Mutations in a minibinder against Helicobacter acyl-CoA hydrolase

The target was an acyl-CoA hydrolase from Helicobacter.

Target sequence: MEDIFDPKSLTMSVLASPSMANFSGVMHGGELMKLLDQVAYACATRYCGCGVVTIGVDGMVFKNPIPIGSLVIFLASVNYVGSSSCEVGIKVISEDIKNRFVTHCNSCYFTMVAIDKEGKKVKIPPLTPTTEAEKRRFEAAKKRKEFRIQIKPY

Starting binder: SEERPAILLVILKNGSIYLFNAELREDMSQEELKEIAKKYLILYFPEDEDVKENIDNPIVEAIFFN

The two are predicted to dock like this:
Amino acid sequence: MEDIFDPKSLTMSVLASPSMANFSGVMHGGELMKLLDQVAYACATRYCGCGVVTIGVDGMVFKNPIPIGSLVIFLASVNYVGSSSCEVGIKVISEDIKNRFVTHCNSCYFTMVAIDKEGKKVKIPPLTPTTEAEKRRFEAAKKRKEFRIQIKPY
Amino acid sequence: SEERPAILLVILKNGSIYLFNAELREDMSQEELKEIAKKYLILYFPEDEDVKENIDNPIVEAIFFN
């Protein structure tokens, strides 16, 4: 594979159209969740090179509503890789295109599992963080995984 | 009582809303839930300025599935 992009990250942008709105003129929460799942899937698939499934969403924060007409920017990264699982962190910002400011609207963490065509778990390529930001995300995600293992009955 | 899967809902004074998957007892006190909420907020969002500024005395609720 030639790296014309960073395989550890993905950015997706969507113009918030009226079809996505509730009556208040802001993006409906269900539409946001659908887009988040799509972004997590794409980010994990790009990194893993194979099919993935979502096994959990955690640490979701809602800070600000997303106005219709804004550019919604999803900043996703693969923060941590275990054996067959990885964590994708997503930050959502809205850009008021006309007035040129951004607002942090939402963040969350997805746990994804890599699978082959028969649905069996496969090993994900090891992640080696190189930048300071990548190292911080890696260590934080490792702590979150250790915490989730403590509280998951299965 | 035993711990069960639940959603921990946390609302900070500034209105920010956080959701976590948790294992909680139905008989946990509000004080216990607030202490757990503080741990989740710090673990998941340590650099979040809203958390740093508003972590004391959040509104907390445990939501159990039947």

All structures and binding outcomes described here came from computed predictions, and none was measured.

1. D50E lengthened an acidic side chain in the binder's second helix, where Asp50 formed a salt bridge with target Lys63. The mutant was predicted to bind far worse than its parent, the starting design, and was discarded. It could not be placed reliably on the target. Since the charge was unchanged, the position of the carboxylate probably mattered.

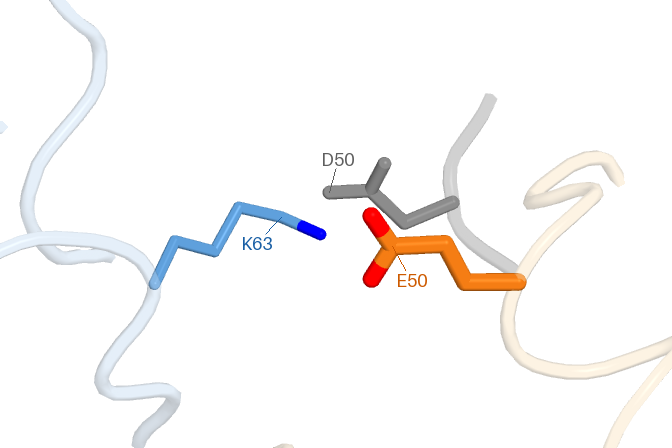
D50E beside target Lys63, with the old side chain in gray, the new one in orange and the target in blue. In every panel, a dashed line is a polar contact in that particular model; only those that persist from model to model count as bonds in the text.

2. S16T added a methyl group to a binder loop residue that only grazed target Phe62 and Lys63. Predicted binding was stronger, and the mutant became the parent. Thr16 also brushed target Val61, but the larger changes lay elsewhere. Binder Asn21 paired its backbone with that of target Asp58, binder Tyr44 hydrogen-bonded to target Arg148, and binder Phe45 reached target Met60, while some hydrogen bonds along the binder's second strand were lost. The branched threonine may have shifted how that adjoining strand sat.

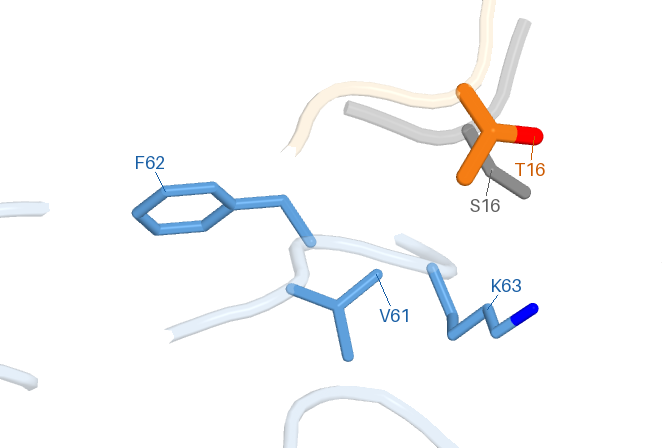
S16T with target Val61, Phe62 and Lys63.

3. Y40H put a smaller, more polar ring in the binder's first helix, where Tyr40 rested against target Phe147. The mutation was computed to be highly unfavorable and was not kept. His40 still met Phe147, while binder Asn21 lost its backbone pairing and packing with target Asp58 and formed other hydrogen bonds. Histidine may have covered the hydrophobic target ring less well.

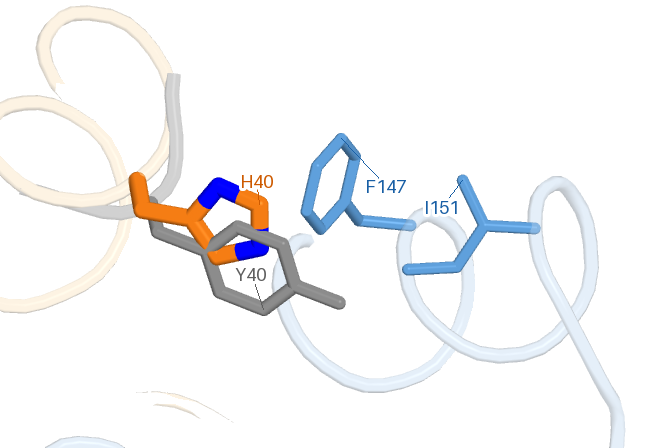
Y40H with target Phe147 and Ile151.

4. I17V+E23P+Y40H combined that histidine with two mutations in the binder's second strand. There, Ile17 lay against target Phe62 and hydrogen-bonded to its backbone, whereas Glu23 had no lasting partner. Predicted binding was essentially unchanged, and the parent stayed. Val17 and His40 preserved the old contacts, and Pro23 settled against target Ile151 and Lys152. The strand mutations together appeared to offset the cost of histidine, perhaps through this added packing.

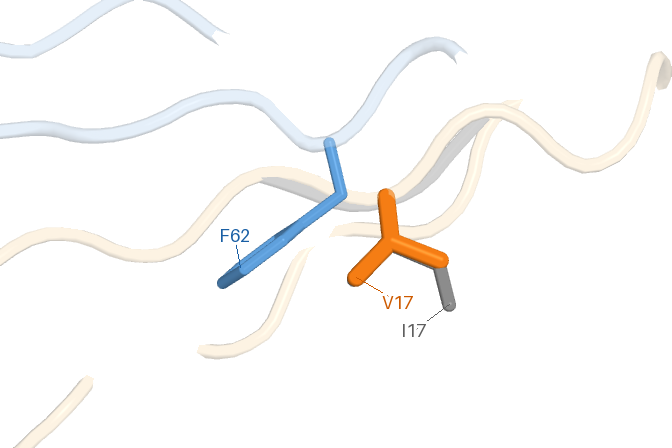
I17V, from the triple mutant, with target Phe62.

5. I17V alone shortened the binder side chain lying against target Phe62. The mutant was predicted to bind about as well as the parent and was not adopted. Valine kept both the packing and the backbone hydrogen bond, as suits another branched, strand-favoring residue. Its neutrality pointed to Pro23 as the likelier source of compensation in mutant 4, without proving it.

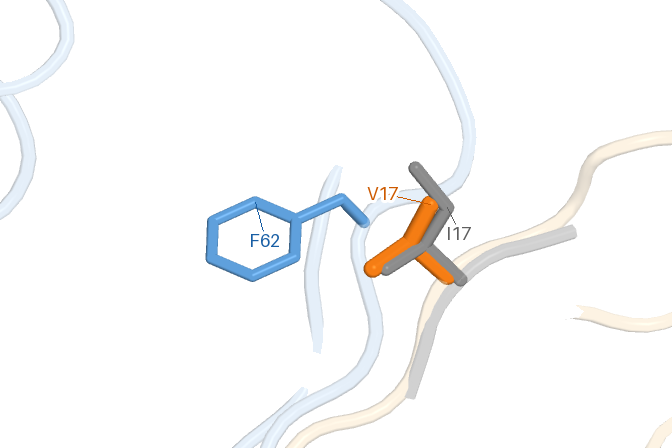
I17V with target Phe62.

6. E23N+Y40L+Y44F changed the binder's unengaged Glu23 and two tyrosines of its first helix. Tyr40 touched target Phe147, while Tyr44 lay against target Asp58, Gly59, Tyr109 and Arg144 and hydrogen-bonded to Arg148. The combination was predicted to impair binding and was dropped. Asn23 bonded to the backbone of target Ile151, and Leu40 still reached Phe147. Phe44 retained its packing but, lacking the hydroxyl, lost the bond to Arg148. That loss or the missing ring at position 40 could have contributed, but their effects were not separated.

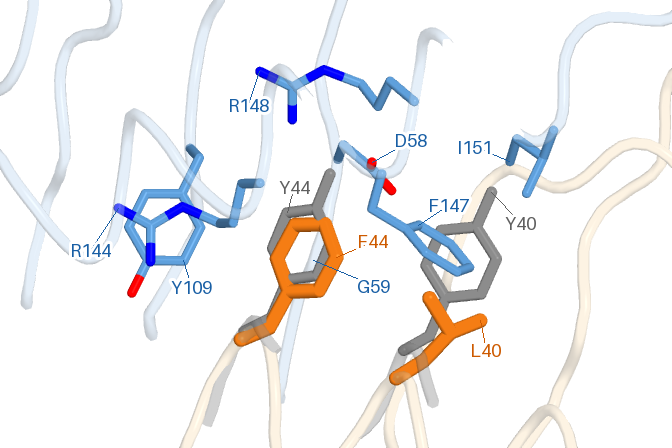
Y44F and Y40L with target Asp58, Gly59, Tyr109, Arg144, Phe147, Arg148 and Ile151.

7. Y40S replaced the binder ring that met target Phe147 with a small polar group. Predicted binding was far weaker, so Tyr40 remained. No dependable model of the complex emerged. Taken with the histidine mutant, this suggested that the target's helix favored a large, mostly nonpolar partner here.

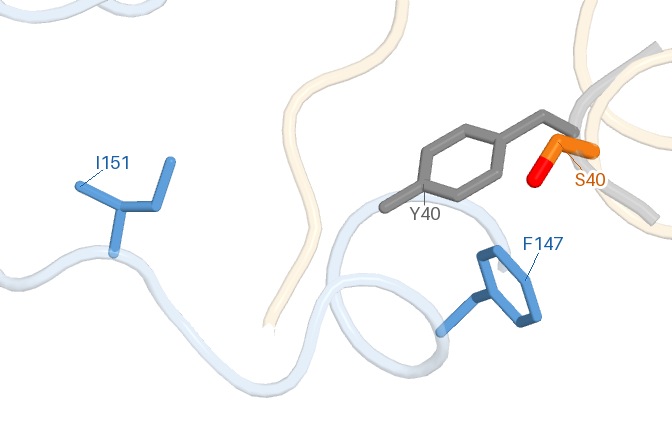
Y40S with target Phe147 and Ile151.

8. D50E was made again, now in the parent carrying Thr16, where Asp50 still paired with target Lys63. It was again computed to be highly unfavorable and was rejected. The binder's placement was uncertain, as before, so Thr16 evidently did not make the longer acid acceptable.

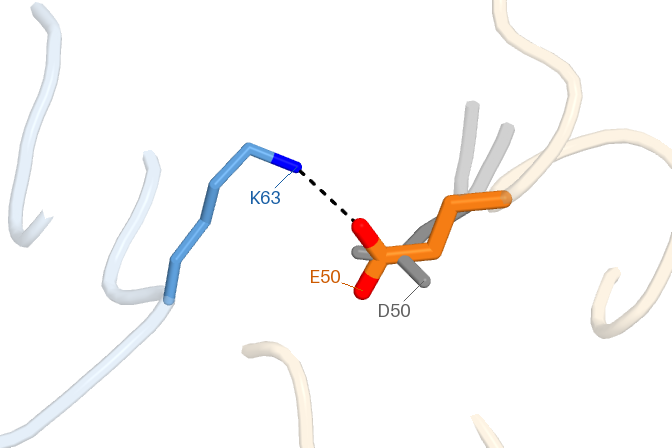
D50E in the Thr16 background, with target Lys63.

9. F20H introduced a polar ring in the binder's second strand, where Phe20 lay over target Gly59. The mutant was predicted to bind much worse and was set aside. It had no well-defined bound arrangement. Because glycine has no side chain, a ring can lie close to its backbone, and such a snug site may have left histidine's nitrogens without partners.

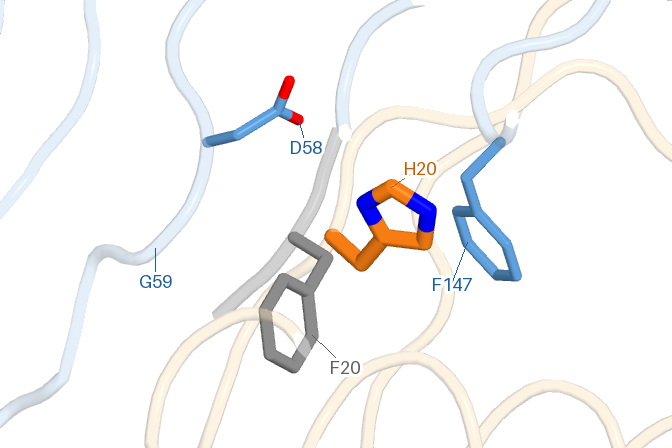
F20H with target Asp58, Gly59 and Phe147.

10. N21T altered the next residue of that binder strand, which packed against target Asp58 and paired with its backbone. The mutation was predicted to improve binding and was carried forward. Thr21 kept the backbone pairing and added hydrogen bonds to target Arg148 and to the backbone of target Val57. These links to both a helix and a strand of the target, along with threonine's preference for strands, plausibly explained the gain.

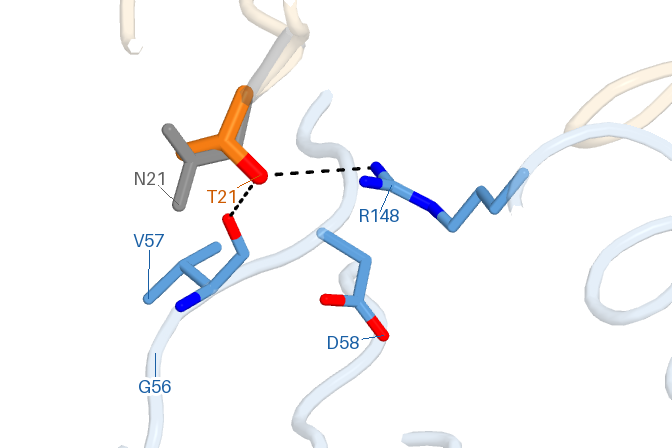
N21T with target Gly56, Val57, Asp58 and Arg148.

11. I17Y placed an aromatic ring where binder Ile17 touched target Phe62 and bonded to its backbone. Predicted binding was weaker, and isoleucine was retained. Tyr17 made the same kinds of contact, so these did not explain the loss. Given the tolerance of valine, the position may have preferred a compact, branched side chain.

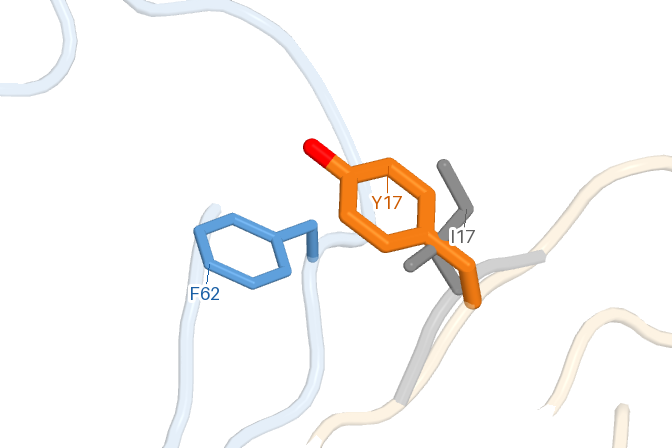
I17Y with target Phe62.

12. N14P put proline in a binder loop, at a position with no persistent contact with the target. The change was computed to be favorable, and this mutant became the parent. Pro14 did not engage the target either, but binder Thr16 now leaned on target Lys63 and binder Glu23 formed a salt bridge with target Lys152. Binder Ile17 lost its packing against target Phe62. Proline restricts the backbone and may have helped indirectly by holding the loop in a suitable shape.

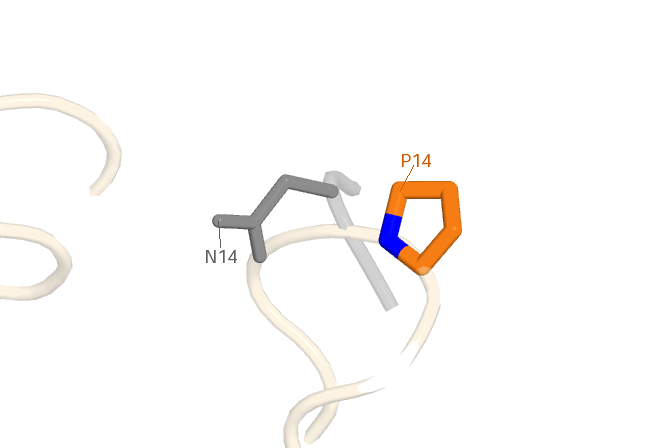
N14P, with no target residue near enough to be drawn.

13. E23N+F45N+D48N converted three binder residues to asparagine. Glu23 had paired with target Lys152. In the loop between the binder's helices, Phe45 had covered target Met60, Val61, Ser107 and Tyr109, and Asp48 had paired with target Lys63. The mutant was predicted to bind far worse and was discarded. Its contacts could not be assigned with confidence. Removing two charges and a hydrophobic ring probably stripped away several supports, though no single mutation could be blamed.

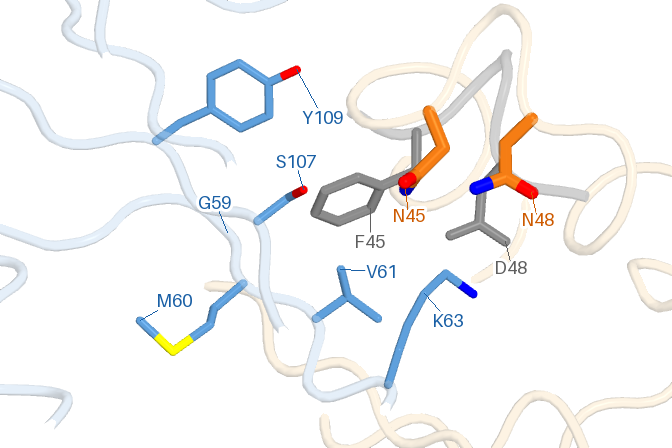
F45N and D48N laid onto the parent's pose, with target Gly59, Met60, Val61, Lys63, Ser107 and Tyr109.

14. F20Y added a hydroxyl to the binder ring over target Gly59. This was predicted to impair binding severely, and Phe20 stayed. The modelling gave no trustworthy placement. Histidine and tyrosine both brought polar atoms to this position, which suggested a need for a wholly nonpolar ring, whether for the interface or for the binder's own fold.

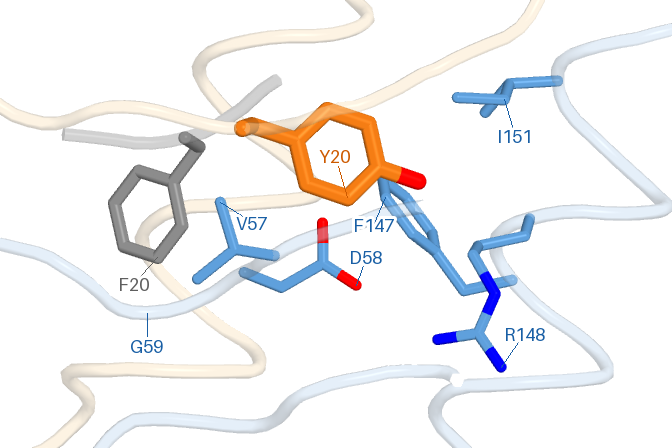
F20Y with target Val57, Asp58, Gly59, Phe147, Arg148 and Ile151.

15. D50W exchanged the binder aspartate that bridged to target Lys63 for a bulky, neutral residue. Predicted binding was much weaker, and the parent was kept. Trp50 found no stable partner on the target. Loss of the salt bridge was a likely cause, although the glutamate mutants indicated that aspartate's short length mattered as well as its charge.

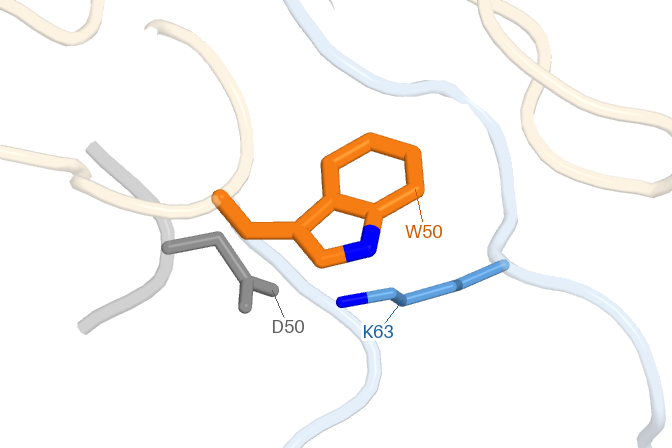
D50W with target Lys63.

16. F45G removed the binder loop side chain that covered target Met60, Val61, Ser107 and Tyr109. The mutation was computed to be strongly unfavorable and was dropped. Gly45 made no lasting contact, and the strand's hydrogen bonds rearranged, with binder Thr21 losing its backbone pairing with target Asp58. The ring appeared to be a hydrophobic anchor, though glycine may also have loosened the loop.

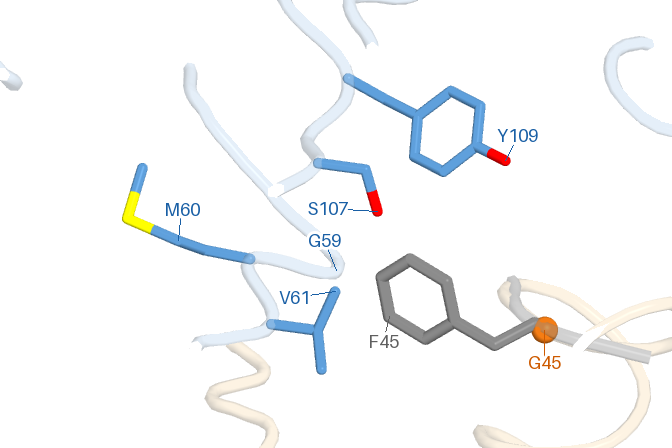
F45G with target Gly59, Met60, Val61, Ser107 and Tyr109.

17. E3Y changed a loop residue near the binder's amino terminus that only skimmed target Ile151. Predicted binding was about the same, and the parent was not replaced. Tyr3 made glancing contact with target Ile151 and Pro153, while binder Glu23 lost its salt bridge to target Lys152. The ring probably buried too little surface to give a net benefit.

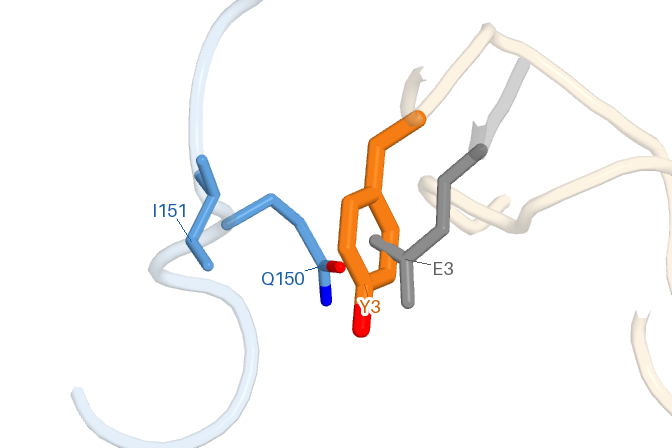
E3Y with target Gln150 and Ile151.

18. E3Y+T21N+E23P joined that tyrosine to two mutations in the binder's second strand. Thr21 had hydrogen-bonded to target Val57, Asp58 and Arg148, and Glu23 had paired with target Lys152. The mutant was predicted to bind better and was adopted. Pro23 nestled against target Ile151, Pro153 and Tyr154, Tyr3 packed against Pro153, and Asn21 kept the backbone pairing with Asp58. Binder Pro5 and Tyr40 also gained contact with target Tyr154 and Ile151, respectively. A nonpolar cluster around the target's tail may have outweighed the lost polar bonds, but the credit belonged to the combination, since Tyr3 alone had been neutral and Asn21 had earlier fared worse than threonine.

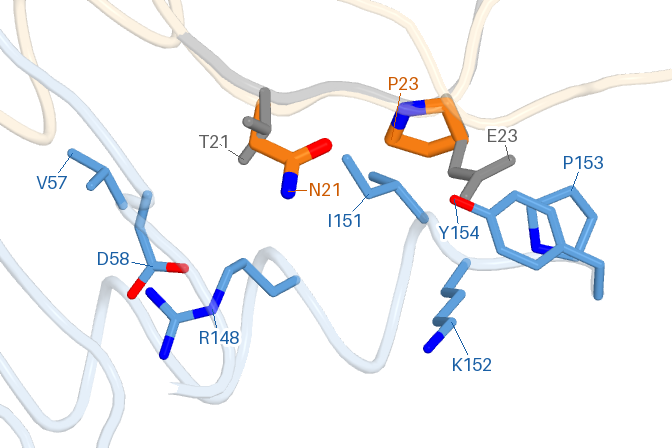
T21N and E23P with target Val57, Asp58, Arg148, Ile151, Lys152, Pro153 and Tyr154.

Mutant 18 was the best design overall. It differed from the start by E3Y+N14P+S16T+E23P, its interface was modelled with confidence, and its predicted binding was far stronger.

Final binder: SEYRPAILLVILKPGTIYLFNAPLREDMSQEELKEIAKKYLILYFPEDEDVKENIDNPIVEAIFFN

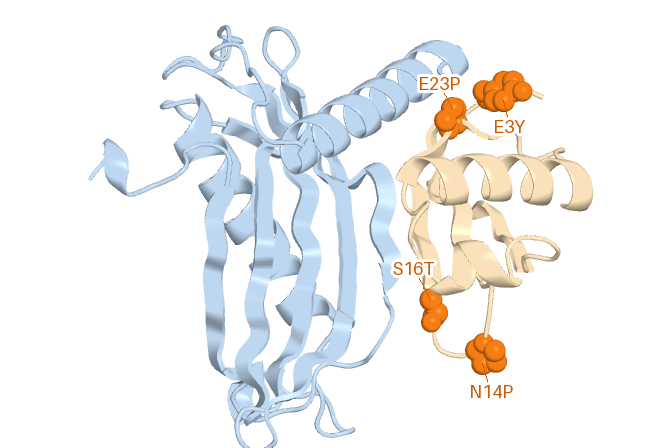
The final complex, with the target in pale blue, the binder in pale orange and the side chains that differ from the start as orange spheres.

The predictions favored a binder that laid a strand alongside the target's, with binder residues 17, 19 and 21 pairing with the backbones of target Phe62, Met60 and Asp58. Isoleucine or valine suited position 17. Threonine beat asparagine at 21 as a single change, although the best design carried asparagine. Around this strand, the favored binder had Phe20 over target Gly59, Phe45 on target Met60, Val61 and Tyr109, and Tyr40 against target Phe147. Binder Tyr44 contacted both the target's strands and its helix, but was never changed alone. Binder Asp48 and Asp50 paired with target Lys63, with the clearer evidence for Asp50.

Predicted gains came from the edges of this core: Pro14 and Thr16 in the binder loop leading into the strand, and the combination that brought binder Tyr3 and Pro23 against the target's tail. The predictions argued against a polar ring at binder position 20, a smaller polar residue at 40, loss of the ring at 45, tyrosine at 17, and a longer or bulkier residue at 50, even one of the same charge.